# A nanobody against bacterial glyoxalase, residue by residue

A histidine on a loop of this bacterial glyoxalase was the landmark of the site, with three side chains of the starting nanobody gathered around it. Nearby strands offered a mixture of aromatic, aliphatic and acidic residues.

Target sequence: MEFSHTIIYVQNVEKTMRFYVEAFGFEGIFVHESGLYGELETGGTKLAFAGESMAETNFTVPIVPNRPKSDPAGMELVFTVDNVSDAYETAVSKGAAPLSEPVQKPWGQVVAYVRDINGVLIELASRM

Starting nanobody: EVQLVESGGGLVQAGGSLRLSCAASGFTVSNRFVDWYRQAPGKQRVVVASIFGFAAIYYSNSVKGRFTISRDNAKNTVYLQMNSLKPEDTAVYYCAAYIYSRSSRKYLAYWGQGTQVTVSS

All structures and outcomes here are computed predictions, and none was measured in a lab. Numbering runs sequentially along each chain, without an antibody scheme, which makes that histidine the target's His32.

## CDR1 and CDR2 around the histidine loop

The first variant changed the binder's Phe33 to Asn in CDR1, removing a ring that lay against the target's Phe30 and Tyr37. The modelled interface improved, and this became the running best.

Asn33 kept the Phe30 contact and formed a hydrogen bond to the target's Glu39. In CDR3, Tyr100 and Tyr107 both gained contact with the target's Gly28, and Tyr100 also settled against its Glu41. An amide probably suited this spot because it could donate a hydrogen bond to the carboxylate, which a phenyl ring cannot do.

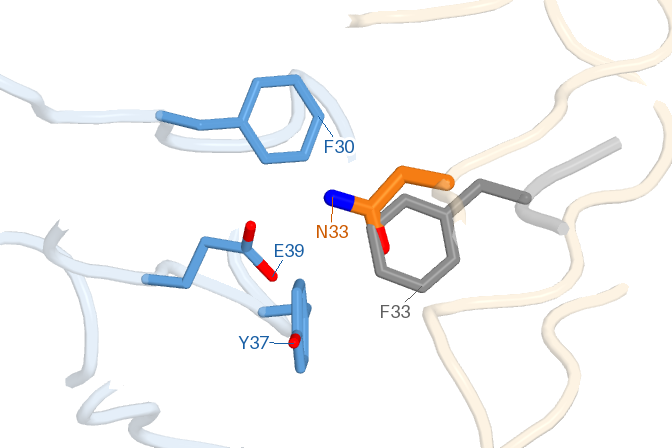
Phe33 to Asn, with the old side chain in gray, the new one in orange and the target's Phe30, Tyr37 and Glu39 in blue. Only one of the repeated predictions is pictured each time, with dashes for its possible hydrogen bonds; the text goes by what most predictions agree on, which may be fewer bonds.

In CDR2, the edit Phe52 to Asn replaced a ring that touched the target's His32, Tyr37 and Met54. The modelled interface deteriorated sharply, so Phe52 stayed. The nanobody could no longer be placed with confidence, leaving no new contacts to read. A short polar group was presumably a poor substitute for a broad nonpolar surface among those residues.

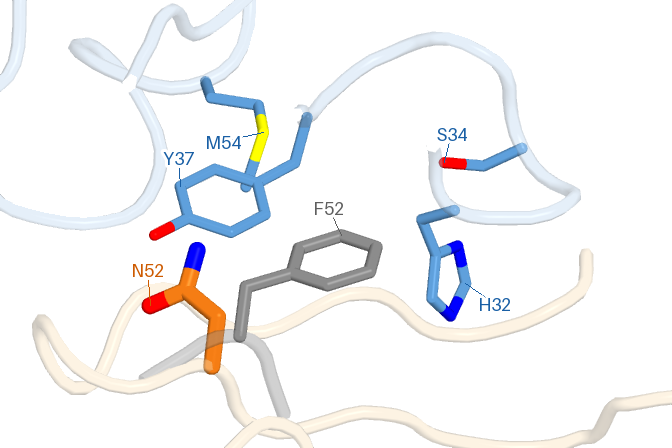
Phe52 to Asn, shown with the target's His32, Ser34, Tyr37 and Met54.

Next came Ser50 to Arg, at a CDR2 serine that hydrogen-bonded to the target's His32. A large deterioration of the modelled interface followed, and the edit was dropped. No reliable binding geometry emerged. Arginine may simply have been too long for the space beside the histidine.

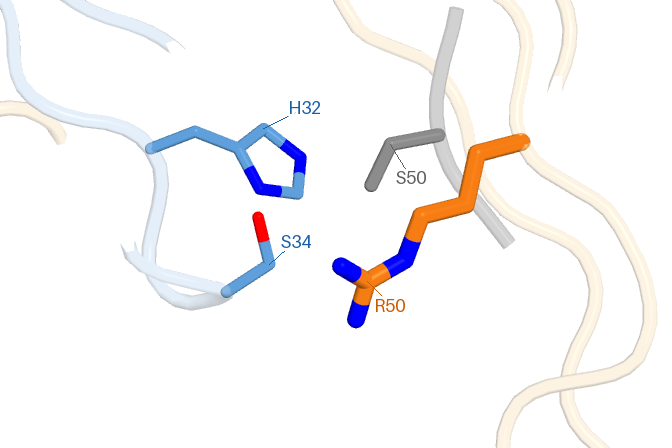
Ser50 to Arg beside the target's His32 and Ser34.

One variant combined Asp35 to Glu in CDR1 with Tyr58 to Leu in CDR2. Asp35 had both touched and hydrogen-bonded to the target's His32, while Tyr58 covered the target's Ser34 and Leu36. Together the edits made the modelled interface much worse, and neither was kept.

Glu35 held the hydrogen bond but lost the packing, and Leu58 reached only Leu36. The binder's framework Tyr37 also lost its hydrogen bond and packing with the target's Glu33. The fit around the whole loop seems to have loosened, though the blame cannot be assigned to either edit alone.

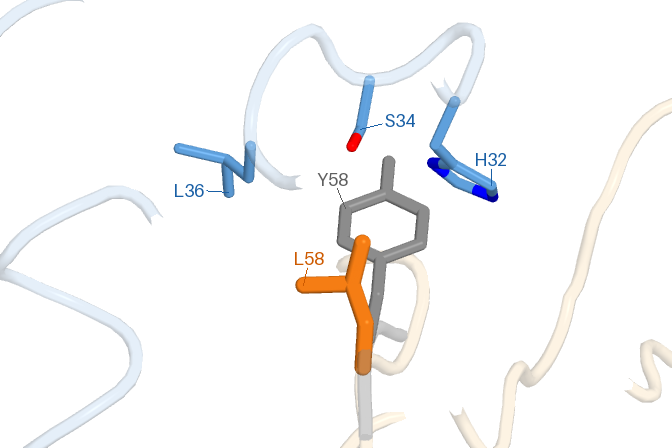
Tyr58 to Leu, with the target's His32, Ser34 and Leu36.

## CDR2 between the loop and the helix

Ala56 to Ile enlarged a binder residue that, in the running best, only grazed the target's Met54 and Asn58. This improved the modelled interface, and Ile56 was carried forward with Asn33.

The isoleucine rested against the target's Ile7 and Met54, while the binder's Phe52 traded its Met54 contact for one with Phe30. The likely benefit was that a larger hydrocarbon side chain filled nonpolar space between strand and helix that alanine had left open.

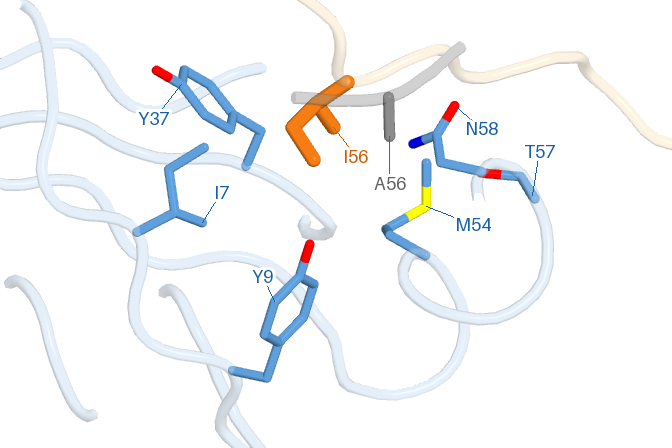
Ala56 to Ile among the target's Ile7, Tyr9, Tyr37, Met54, Thr57 and Asn58.

The edit Ser50 to Gly stripped the side chain from one of the binder's hydrogen-bond partners for the target's His32. The modelled interface held about level, and the running best kept its serine.

Gly50 made no consistent contact. Elsewhere, the binder's Asn31 met the target's His5, and Phe52 came away from the target's Phe30. The serine's hydrogen bond was apparently dispensable, which suggests that arginine had suffered from its bulk or charge.

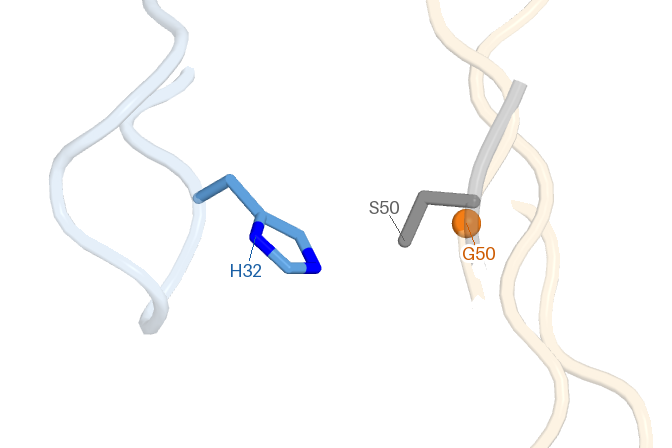
Ser50 to Gly next to the target's His32.

Two CDR2 rings were then replaced together, Phe52 to Leu and Phe54 to Asn. Phe52 was touching the target's Phe30, His32 and Tyr37. Phe54, which had met the target's Ile7 in the starting design, by now had no stable partner. With this pair the modelled interface improved, and both edits joined the running best.

Leu52 retained His32 and Tyr37, and Asn54 just brushed the target's His5. Leucine may have preserved the useful packing while asparagine replaced an idle hydrophobic ring. The contacts do not clearly explain the gain, however, and neither edit was tested alone.

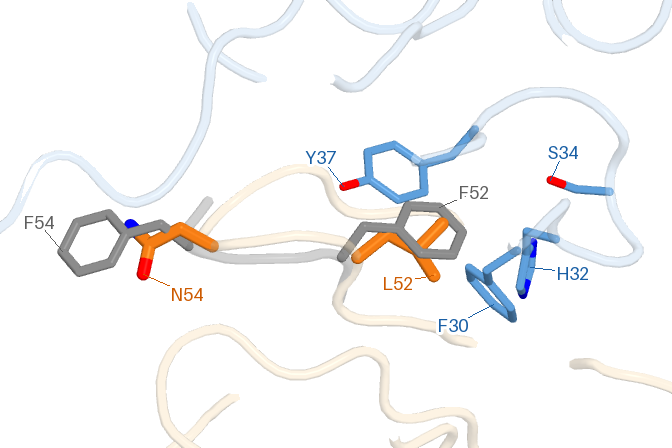
Phe52 to Leu and Phe54 to Asn, with the target's Phe30, His32, Ser34 and Tyr37.

Leu52 to Thr altered the binder residue that now sat against the target's His32 and Tyr37. The modelled interface deteriorated severely, and leucine was retained. The prediction gave no dependable placement for this variant. Like asparagine, threonine is smaller and more polar than leucine or phenylalanine, so it probably could not cover the two target rings.

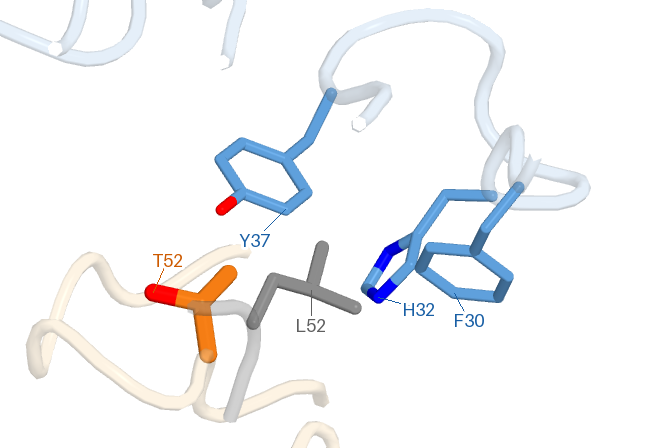
Leu52 to Thr, facing the target's Phe30, His32 and Tyr37.

## The flanks of CDR2 and CDR3

Another variant paired Ile57 to Val with Tyr58 to Phe. The binder's Ile57 skimmed the target's Met54 and Thr57, and Tyr58 still lay over the target's Ser34 and Leu36. There was little change in the modelled interface, and the pair was not adopted.

Both new residues kept the old contacts, and the binder's Asn31 picked up the target's His5. The hydroxyl at position 58 therefore looked unnecessary. The ring may matter more, although the earlier leucine was only tested alongside another edit.

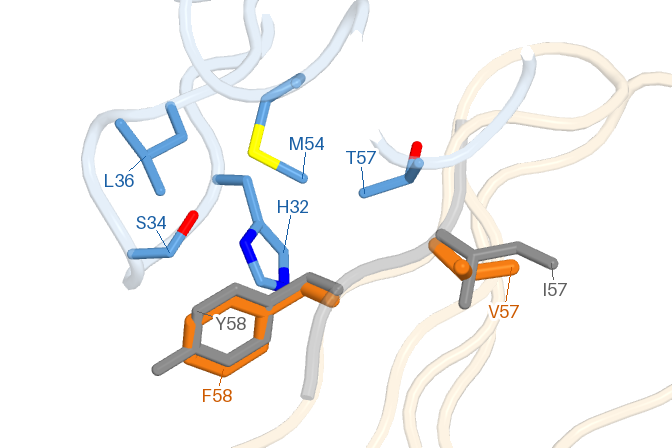
Tyr58 to Phe and Ile57 to Val, with the target's His32, Ser34, Leu36, Met54 and Thr57.

In CDR3, Arg105 to Lys exchanged a residue in glancing contact with the target's Glu27 and Gly28. The modelled interface came out much the same, so Arg105 remained. Lysine made equally faint contacts, and the binder's Tyr58 gained one with the target's His32. Swapping one positive side chain for another at the rim plausibly changed too little to matter.

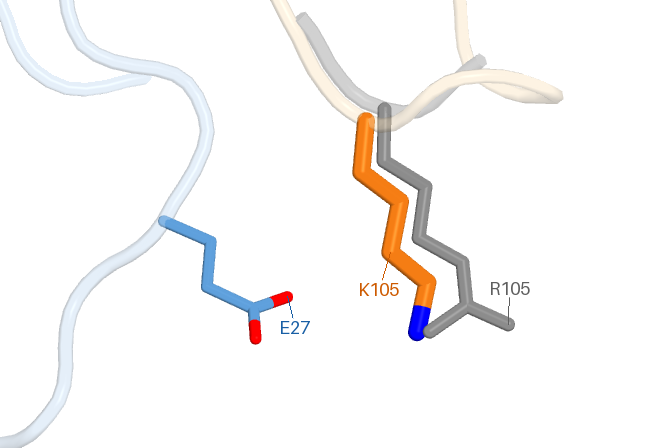
Arg105 to Lys near the target's Glu27.

## Across the target's strands

Leu52 to Val shortened the binder side chain lying on the target's His32 and Tyr37 by one carbon. The result was a steep deterioration of the modelled interface, and Leu52 stayed.

Val52 touched Tyr37 but missed His32. The hydrogen bonds from the binder's Asn33 to the target's Glu39 and from the binder's Ala55 backbone to the target's Asn58 both disappeared. Ile56 lost the target's Ile7 and gained its Thr57, Ser50 pressed against His32, and the binder's Arg32 came close to the target's similarly charged Lys46. Since valine is nonpolar, hydrophobicity alone was evidently insufficient. Position 52 seemed to need the reach of leucine or phenylalanine too.

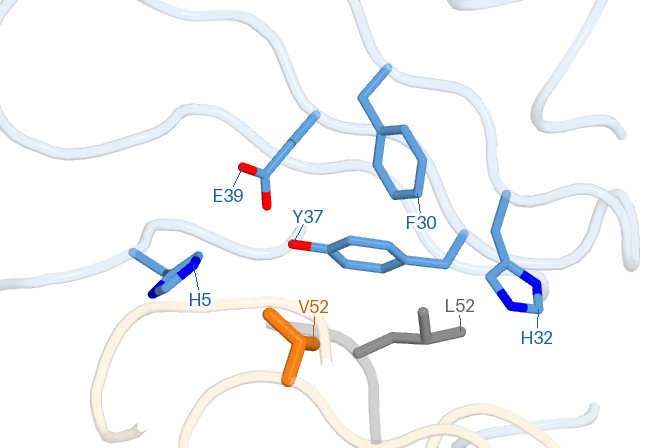
Leu52 to Val, shown with the target's His5, Phe30, His32, Tyr37 and Glu39.

Gly53 to Asp added a side chain where the binder had only light contact with the target's His5, Tyr37 and Glu39. The modelled interface deteriorated greatly, and glycine was kept.

Asp53 hydrogen-bonded to His5 and packed against the target's His5, Ile7 and Tyr37, but its carboxylate sat near Glu39. The binder's Tyr37 and Tyr100 also lost packing with the target's Glu33 and Gly28, respectively. Charge repulsion probably outweighed the added contacts, and losing glycine's backbone freedom may have contributed.

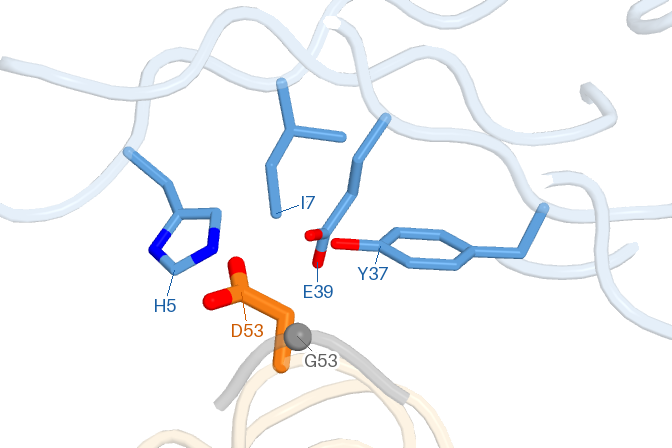
Gly53 to Asp among the target's His5, Ile7, Tyr37 and Glu39.

In CDR1, Asn33 to Tyr replaced the amide that touched the target's Phe30 and hydrogen-bonded to its Glu39. This left the modelled interface far poorer, and the edit was discarded.

Tyr33 contacted the target's Phe30, His32 and Tyr37 but made no bond to Glu39, while the binder's Leu52 shifted from His32 to His5. As with the original phenylalanine, a ring here appeared less useful than a compact hydrogen-bond donor, and it may also have crowded Leu52.

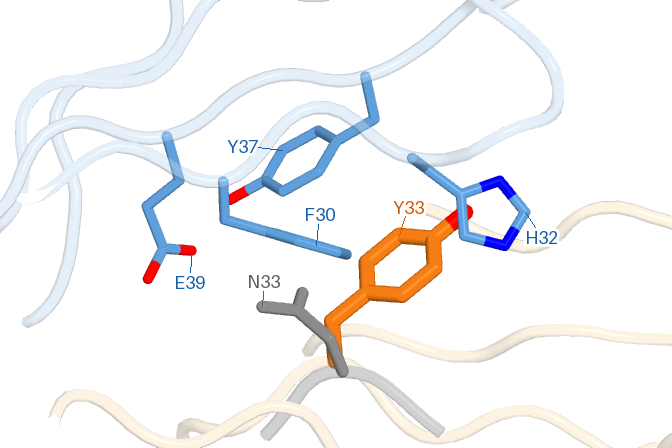
Asn33 to Tyr, with the target's Phe30, His32, Tyr37 and Glu39.

Asn33 to Asp was tried together with Leu52 to Asn. On the target, the first position had engaged Phe30 and Glu39, and the second His32 and Tyr37. The modelled interface deteriorated heavily, leaving the running best unchanged.

No trustworthy arrangement of the complex was found. Asp33 would be expected to repel Glu39, but asparagine at position 52 had already been damaging alone, so the aspartate's own effect remained unknown.

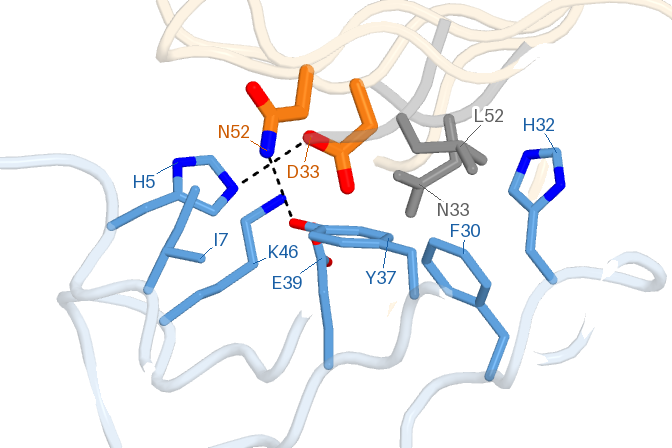
Asn33 to Asp and Leu52 to Asn, with the target's His5, Ile7, Phe30, His32, Tyr37, Glu39 and Lys46.

Asn54 to Val changed a binder residue that lightly brushed the target's His5. The modelled interface was essentially unchanged, and Asn54 stayed. Valine made fuller contact with His5 to no evident benefit, suggesting that this position tolerated small side chains of either polarity.

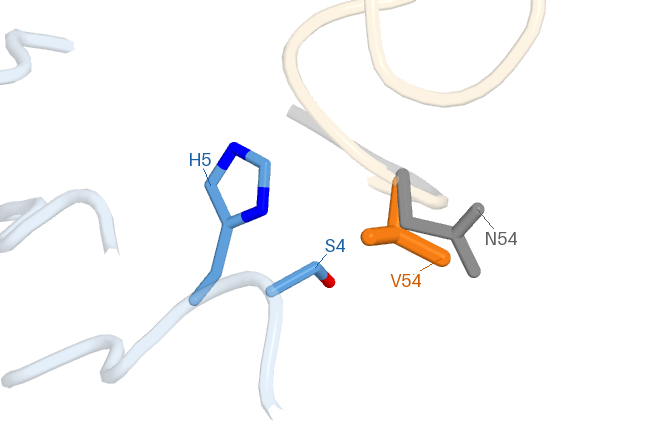
Asn54 to Val beside the target's Ser4 and His5.

## The interface as a whole

The best design overall carried Phe33 to Asn, Phe52 to Leu, Phe54 to Asn and Ala56 to Ile. Its modelled interface was greatly improved over the start and was predicted with confidence.

Final nanobody: EVQLVESGGGLVQAGGSLRLSCAASGFTVSNRNVDWYRQAPGKQRVVVASILGNAIIYYSNSVKGRFTISRDNAKNTVYLQMNSLKPEDTAVYYCAAYIYSRSSRKYLAYWGQGTQVTVSS

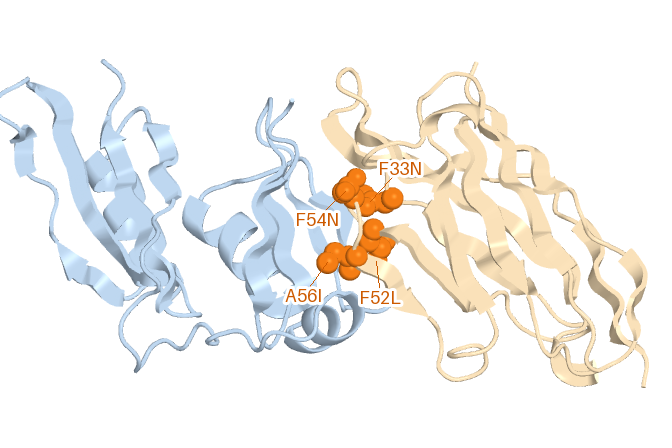
The final complex, with the target in pale blue, the binder in pale orange and the side chains that differ from the start as orange spheres.

The predictions favored a compact, neutral hydrogen-bond donor at binder position 33, facing the target's Glu39. At position 52 they favored a nonpolar side chain long enough to reach both His32 and Tyr37 of the target, and at 56 a larger aliphatic residue, which ended up against the target's Ile7, Tyr37 and Met54.

Around that core, the binder's Asp35, Tyr37, Ser50 and Tyr58 held the histidine loop, and its Ala55 backbone bonded to the target's Asn58. CDR3's Tyr98, Tyr100 and Tyr107 covered the target's Gly28 through Phe30, Glu39 and Glu41, though no edit tested them. Modest changes were tolerated at binder positions 50, 54, 57, 58 and 105.

The predictions disfavored short or polar residues at binder position 52, aromatic rings at 33, arginine at 50, aspartate at 53 beside the target's Glu39, and the pairing of Glu35 with Leu58. Extra contacts counted for little when they brought like charges together or displaced the interactions at positions 33 and 52.